# Nanobody substitutions at a nucleotidyltransferase family protein interface

The surface covered by this nanobody lay on a nucleotidyltransferase family protein. It took in a strand carrying acidic side chains, the loops nearby, and several helical segments, one of them rich in lysine and arginine.

Target sequence: MSIIAQLPLHLQLTHLRDVLSTNPTLVAVIHRAALLGLPNWYLAAGSLSQTIWNNVSGMPSDTGISDYDLVYHDASDLSYDAEDKRIQAGRALFADLGVDVEIRNQARVHLWYEQKHGVSCPPHGSTEAGIDSWISTSAMLGVRLESDGQWTVYAPRGLSDFFNMVARPNAVLGTREAYEKKARRWKRIWPKLQVEPWPASRKVSATFGLPEESASQSPVEISSQSR

Starting nanobody (VHH) sequence: QVQLVETGGGLVQPGGSLRLSCAASGFPIIFYKIGWARQVPGKGLEWVSRIGIQGREFYQDSVKGRFTISRDNAKSTVYLQMNSLKPEDTAVYYCAKMEGKEISRDDLWGQGTQVTVSS

All structures and binding outcomes here are predictions, with no affinity measurements behind them. Numbering is sequential along each chain and follows no antibody scheme.

## The strand, nearby loops and basic helix

In trial 1, R56→L/D106→E ranked lower than the starting design. In CDR2, R56 had hydrogen-bonded to the target backbone at A95 and V99, which a leucine side chain cannot do; L56 rested against target R91 and D100. In CDR3, D106 had formed salt bridges with R184 and R188 on the target's basic helix, and the longer glutamate kept only the R188 bridge.

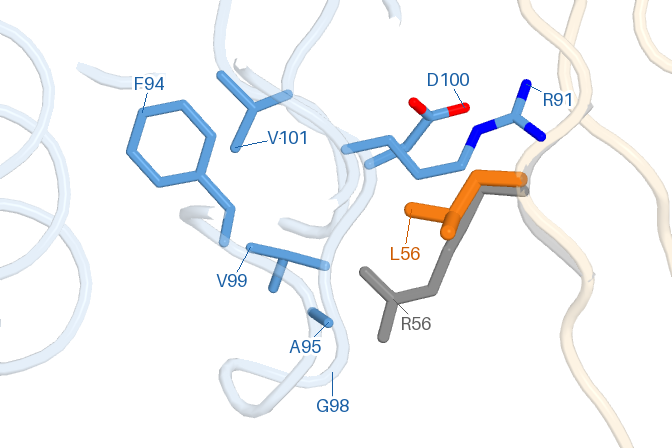
R56→L near target R91, A95, V99 and D100, with the old side chain gray, the new one orange and target residues blue. The close-ups each come from a single predicted structure, whose polar contacts are dashed; a bond that most other predictions lack is treated as absent in the text.

Trial 2, K33→R in CDR1, was predicted to be deleterious. Arginine kept the salt bridge to target D67 and added one to target E102, but gave up a hydrogen bond to target S66. Binder D106 also lost its links to target K181 and R184, suggesting that the larger side chain altered how the nanobody sat.

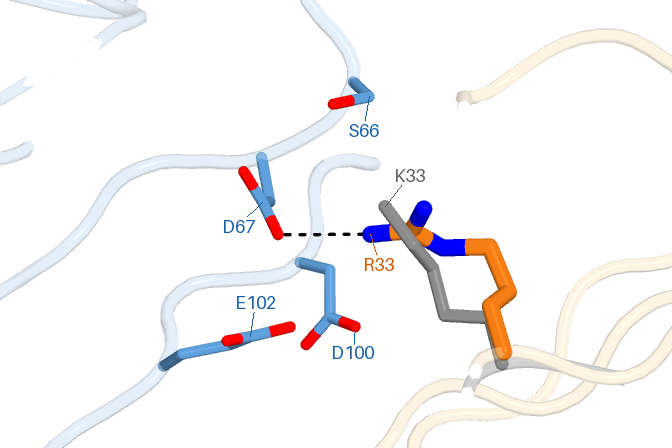
K33→R beside target S66, D67 and E102.

Computed binding stayed about level with D106→Q in trial 3. The neutral amide lost the salt bridges to target R184 and R188 and only grazed R188. Those bridges were apparently dispensable in the starting design, which remained the current lead.

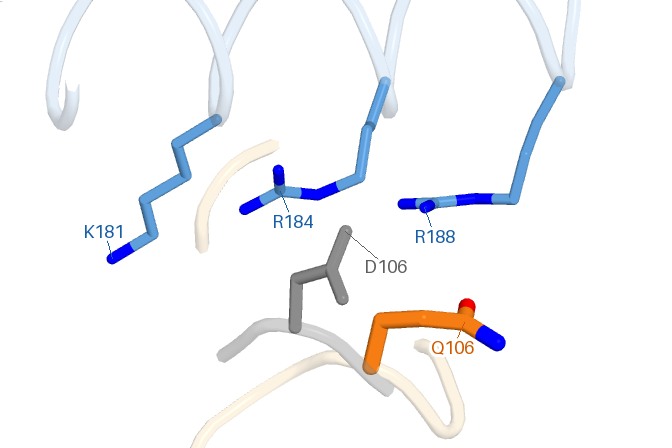
D106→Q with target K181, R184 and R188.

In trial 4, S104→D outperformed the starting design in silico and became the current lead. This CDR3 serine had hardly reached target R188, whereas aspartate formed a salt bridge with it. As nothing else was substituted, a negative charge placed against the basic helix was the likely source of the gain.

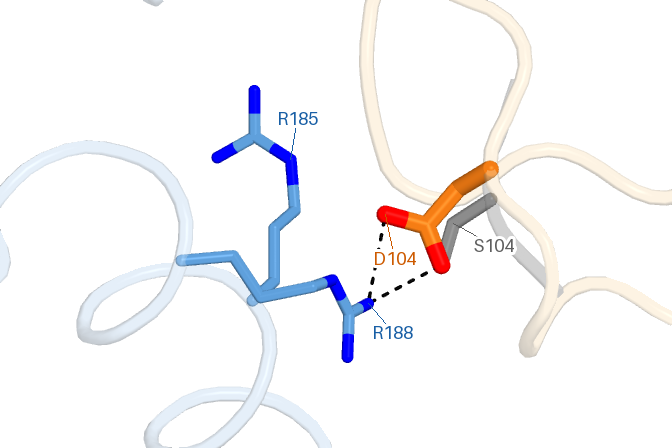
S104→D facing target R185 and R188.

Trial 5, K33→R/R105→P, ranked higher, and both substitutions were carried forward. Binder position 33 bridged to target D67 before and after. In CDR3, R105 had held a positive charge near target R188, while proline made no lasting contact; binder K101 also gained a hydrogen bond to the backbone of target I65. Relief of repulsion is a plausible explanation, since K33→R had underperformed alone, but the proline was never tested separately.

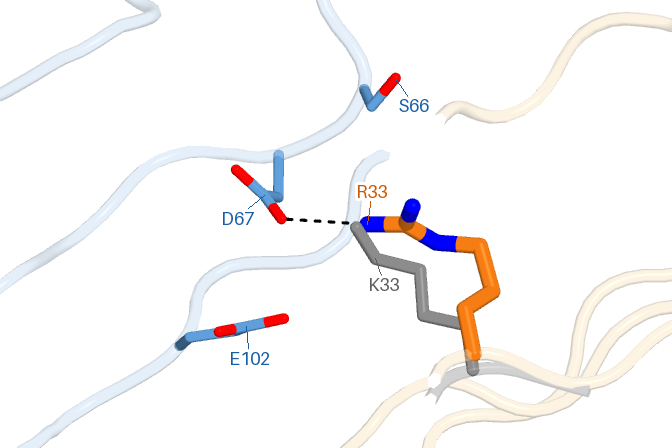
K33→R among target S66, D67 and E102.

R56→V, in trial 6, was predicted to be neutral and was not kept. The hydrogen bonds to the backbone of target A95 and V99 disappeared, but valine leaned on target R91 and binder F58 met target G98. The new packing may have offset the loss, or those bonds may have contributed little.

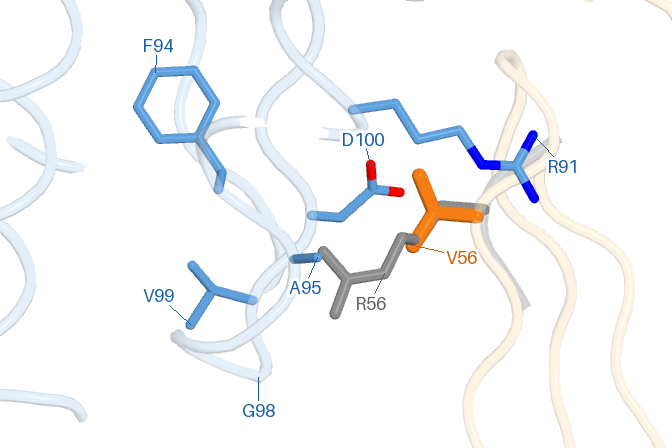
R56→V near target R91, A95, G98 and V99.

With P28→T/D104→G/D106→N in trial 7, computed binding went down sharply. Position 28 in CDR1 merely brushed target Q115 either way. Removing both CDR3 carboxylates erased their salt bridges to target R184 and R188, and binder Y32 let go of target K116. The lost charge pairing probably mattered most, although the substitutions were not separated.

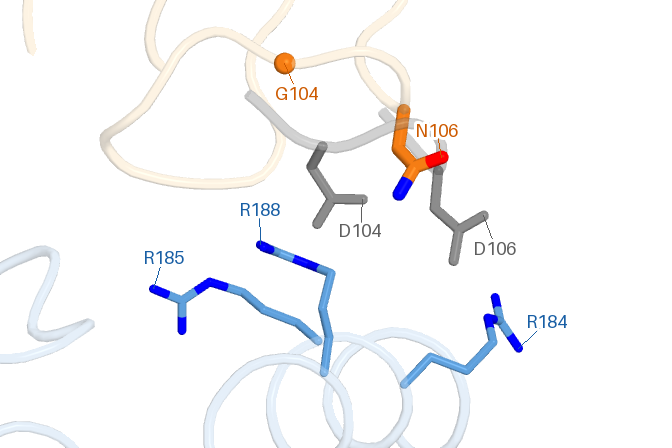
D106→N and D104→G opposite target R184, R185 and R188.

Trial 8, R56→K/F58→I/D104→F, ranked far lower than the current lead. In CDR2, lysine kept the hydrogen bond to the backbone of target A95 but not V99, and isoleucine covered target V99 without reaching D100 as the aromatic ring had. F104 lay against target R185 instead of pairing with R188. New salt bridges from binder D106 and D107 to target R185 did not make up the difference.

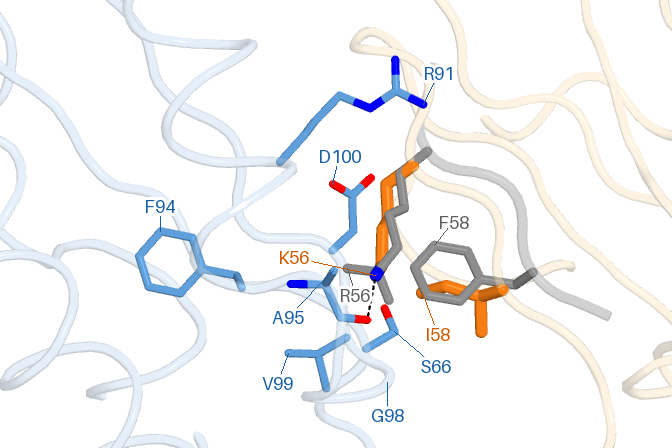
R56→K and F58→I beside target A95, V99 and D100.

## The strand and its flanking helices

I53→S/E102→D/I103→L was predicted to be beneficial in trial 9, and all three substitutions entered the current lead. In CDR2, I53 had pressed a hydrocarbon side chain against target E102; serine instead hydrogen-bonded to target E102 and R104. In CDR3, shortening the binder's own E102 cost a salt bridge to target R185, and binder position 103 had no persistent contact with either side chain. A small hydroxyl plausibly suited the charged strand better, though its contribution was not isolated.

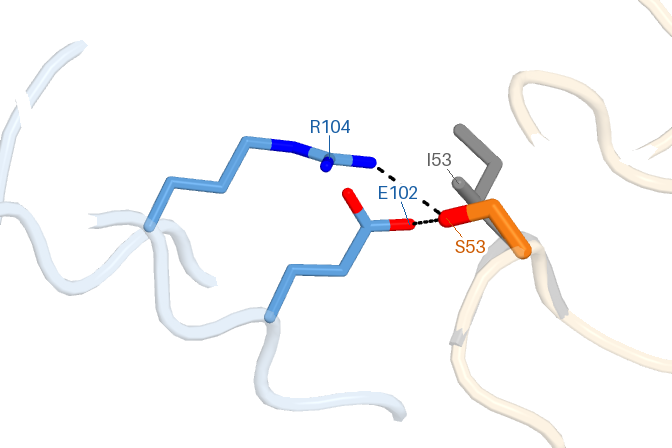
I53→S next to target E102 and R104.

In trial 10, F58→R/G100→I/K101→A underperformed by a wide margin in silico. R58 exchanged aromatic packing for a hydrogen bond to the backbone of target V99 and a salt bridge to target D100. In CDR3, I100 put bulk against target R185, and A101 lost the lysine's contact with target I65. Binder R33 and R50 gained salt bridges to the strand, but binder S53 and Q54 lost contacts with target E102, so the extra charge pairs may have come at the expense of CDR2's fit.

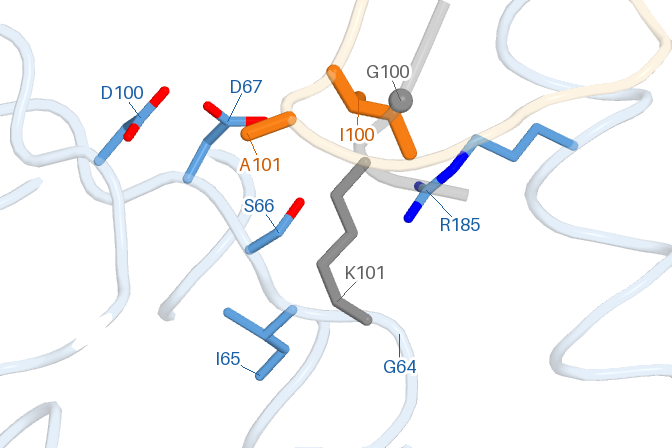
K101→A and G100→I with target I65, S66, D67 and R185.

Trial 11, P28→Q/Q54→E/G100→S, was predicted to be strongly deleterious. Binder Q54 had hydrogen-bonded to the backbone of target I103. Glutamate lost that bond and, while pairing with target R104, brought a negative charge close to target E102, which also lost its bond to binder S53. This disruption may have outweighed the new hydrogen bonds from binder Q28 to target Q115 and from binder S100 to target R185.

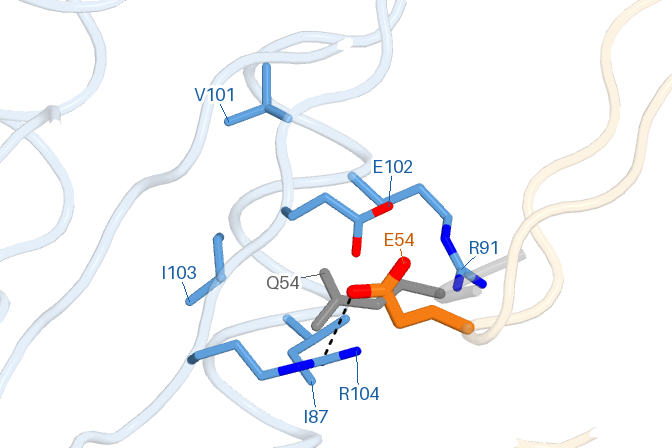
Q54→E near target I87, E102, I103 and R104.

Computed binding went down with F31→R in trial 12. The CDR1 phenylalanine had nestled against target W112, Q115 and K116. Arginine still touched W112 and K116, but its charge sat near target R104 and R108, so a neutral ring seemed the better match for this positive neighborhood.

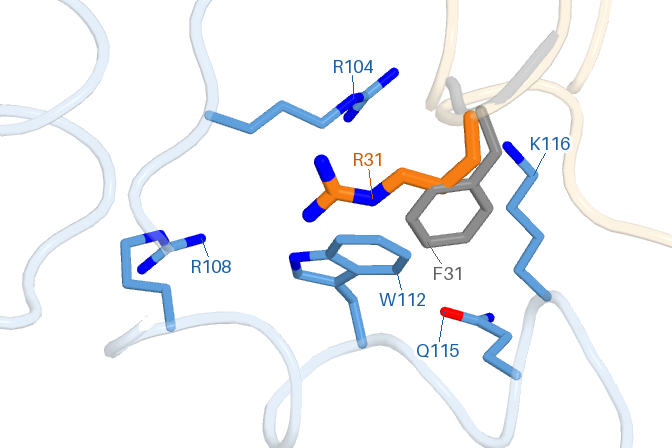
F31→R among target R104, R108, W112, Q115 and K116.

## The helices and loops around CDR2 and CDR3

P105→Q left the ranking essentially unchanged in trial 13 and was not adopted. In the current lead, the proline had come to rest against target R188, and glutamine did the same. Either uncharged side chain appeared acceptable there.

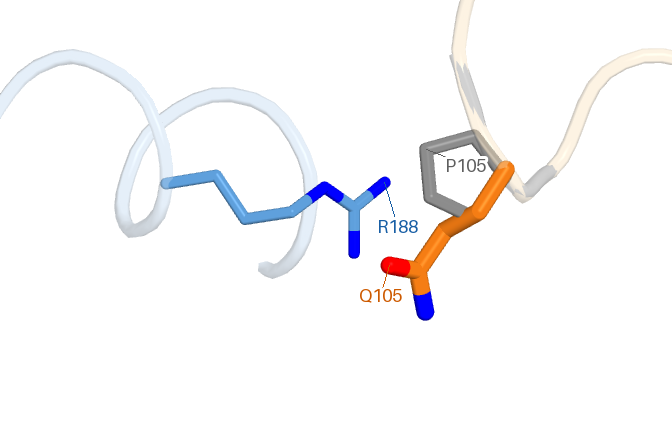
P105→Q beside target R188.

Trial 14, R33→Y/S53→Q/Q54→H, ranked much lower. Tyrosine hydrogen-bonded to target D100 and E102 in place of the salt bridge to D67. Q53 bonded only to target R104, and H54 left the strand for target Y80 and D84. The whole nanobody shifted and lost hydrogen bonds to target R91 and A95, suggesting that these side chains together fitted the earlier pose poorly.

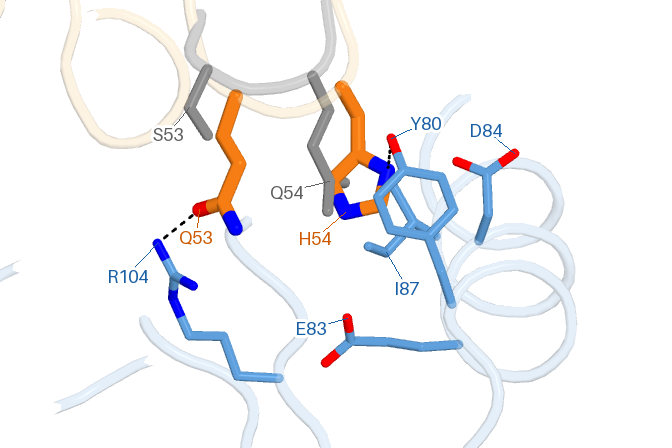
Q54→H and S53→Q near target Y80, D84, I87 and R104, with the old binder laid onto the new pose.

In trial 15, G55→K/G100→K underperformed the current lead in silico. Binder position 55 bonded to target R91 through its backbone, so lysine added no contact there. K100 formed a salt bridge with target D67 but also lay against the like-charged target R185, while binder R56 lost its contacts with target A95 and D100. Repulsion or the replacement of flexible glycines could have been responsible.

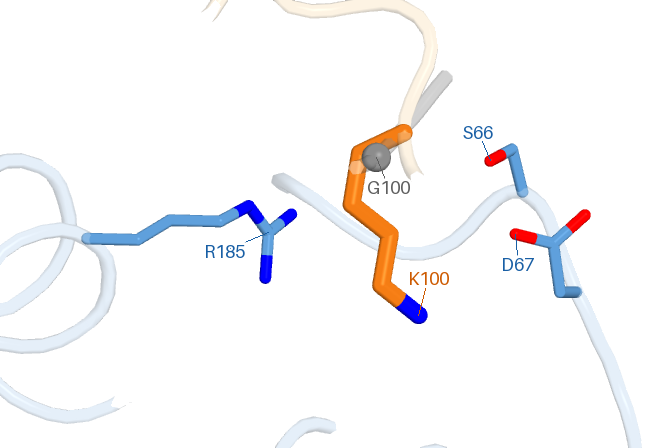
G100→K with target S66, D67 and R185.

## The whole interface

The best design was that of trial 9, which ranked far higher than the start and carried K33→R/I53→S/E102→D/I103→L/S104→D/R105→P. Its interface was predicted with confidence.

Final sequence: QVQLVETGGGLVQPGGSLRLSCAASGFPIIFYRIGWARQVPGKGLEWVSRIGSQGREFYQDSVKGRFTISRDNAKSTVYLQMNSLKPEDTAVYYCAKMEGKDLDPDDLWGQGTQVTVSS

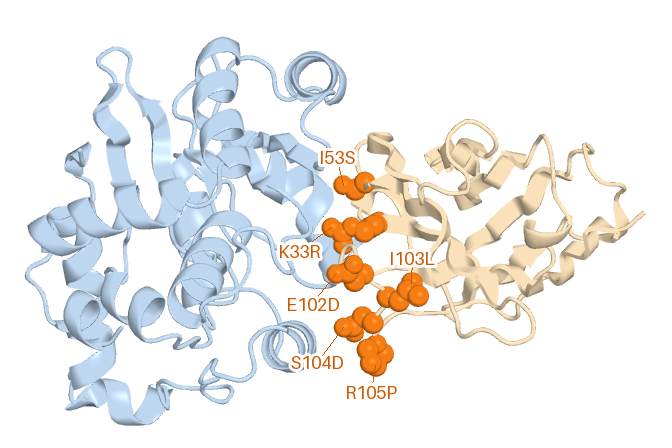
The final complex, with the target pale blue, the binder pale orange and side chains that differ from the start as orange spheres.

At the target's basic helix, the predictions favored an acidic CDR3. The clearest case was D104 opposite target R188, accompanied by binder E99 at target K181 and an uncharged residue at binder position 105. Along the strand and nearby loops, they favored a binder with a small hydroxyl at 53, a neutral amide at 54, an aromatic ring at 58 and basic side chains at 33 and 101, although most of that evidence came from combined substitutions. Near target W112, they preferred phenylalanine to arginine at binder position 31.

Binder positions 56, 105 and 106 each tolerated a single substitution. The changes to avoid, judging by the lower-ranked designs, were removing both acids at 104 and 106, replacing the glycine at 100, and setting like charges side by side, even where a new salt bridge came with them.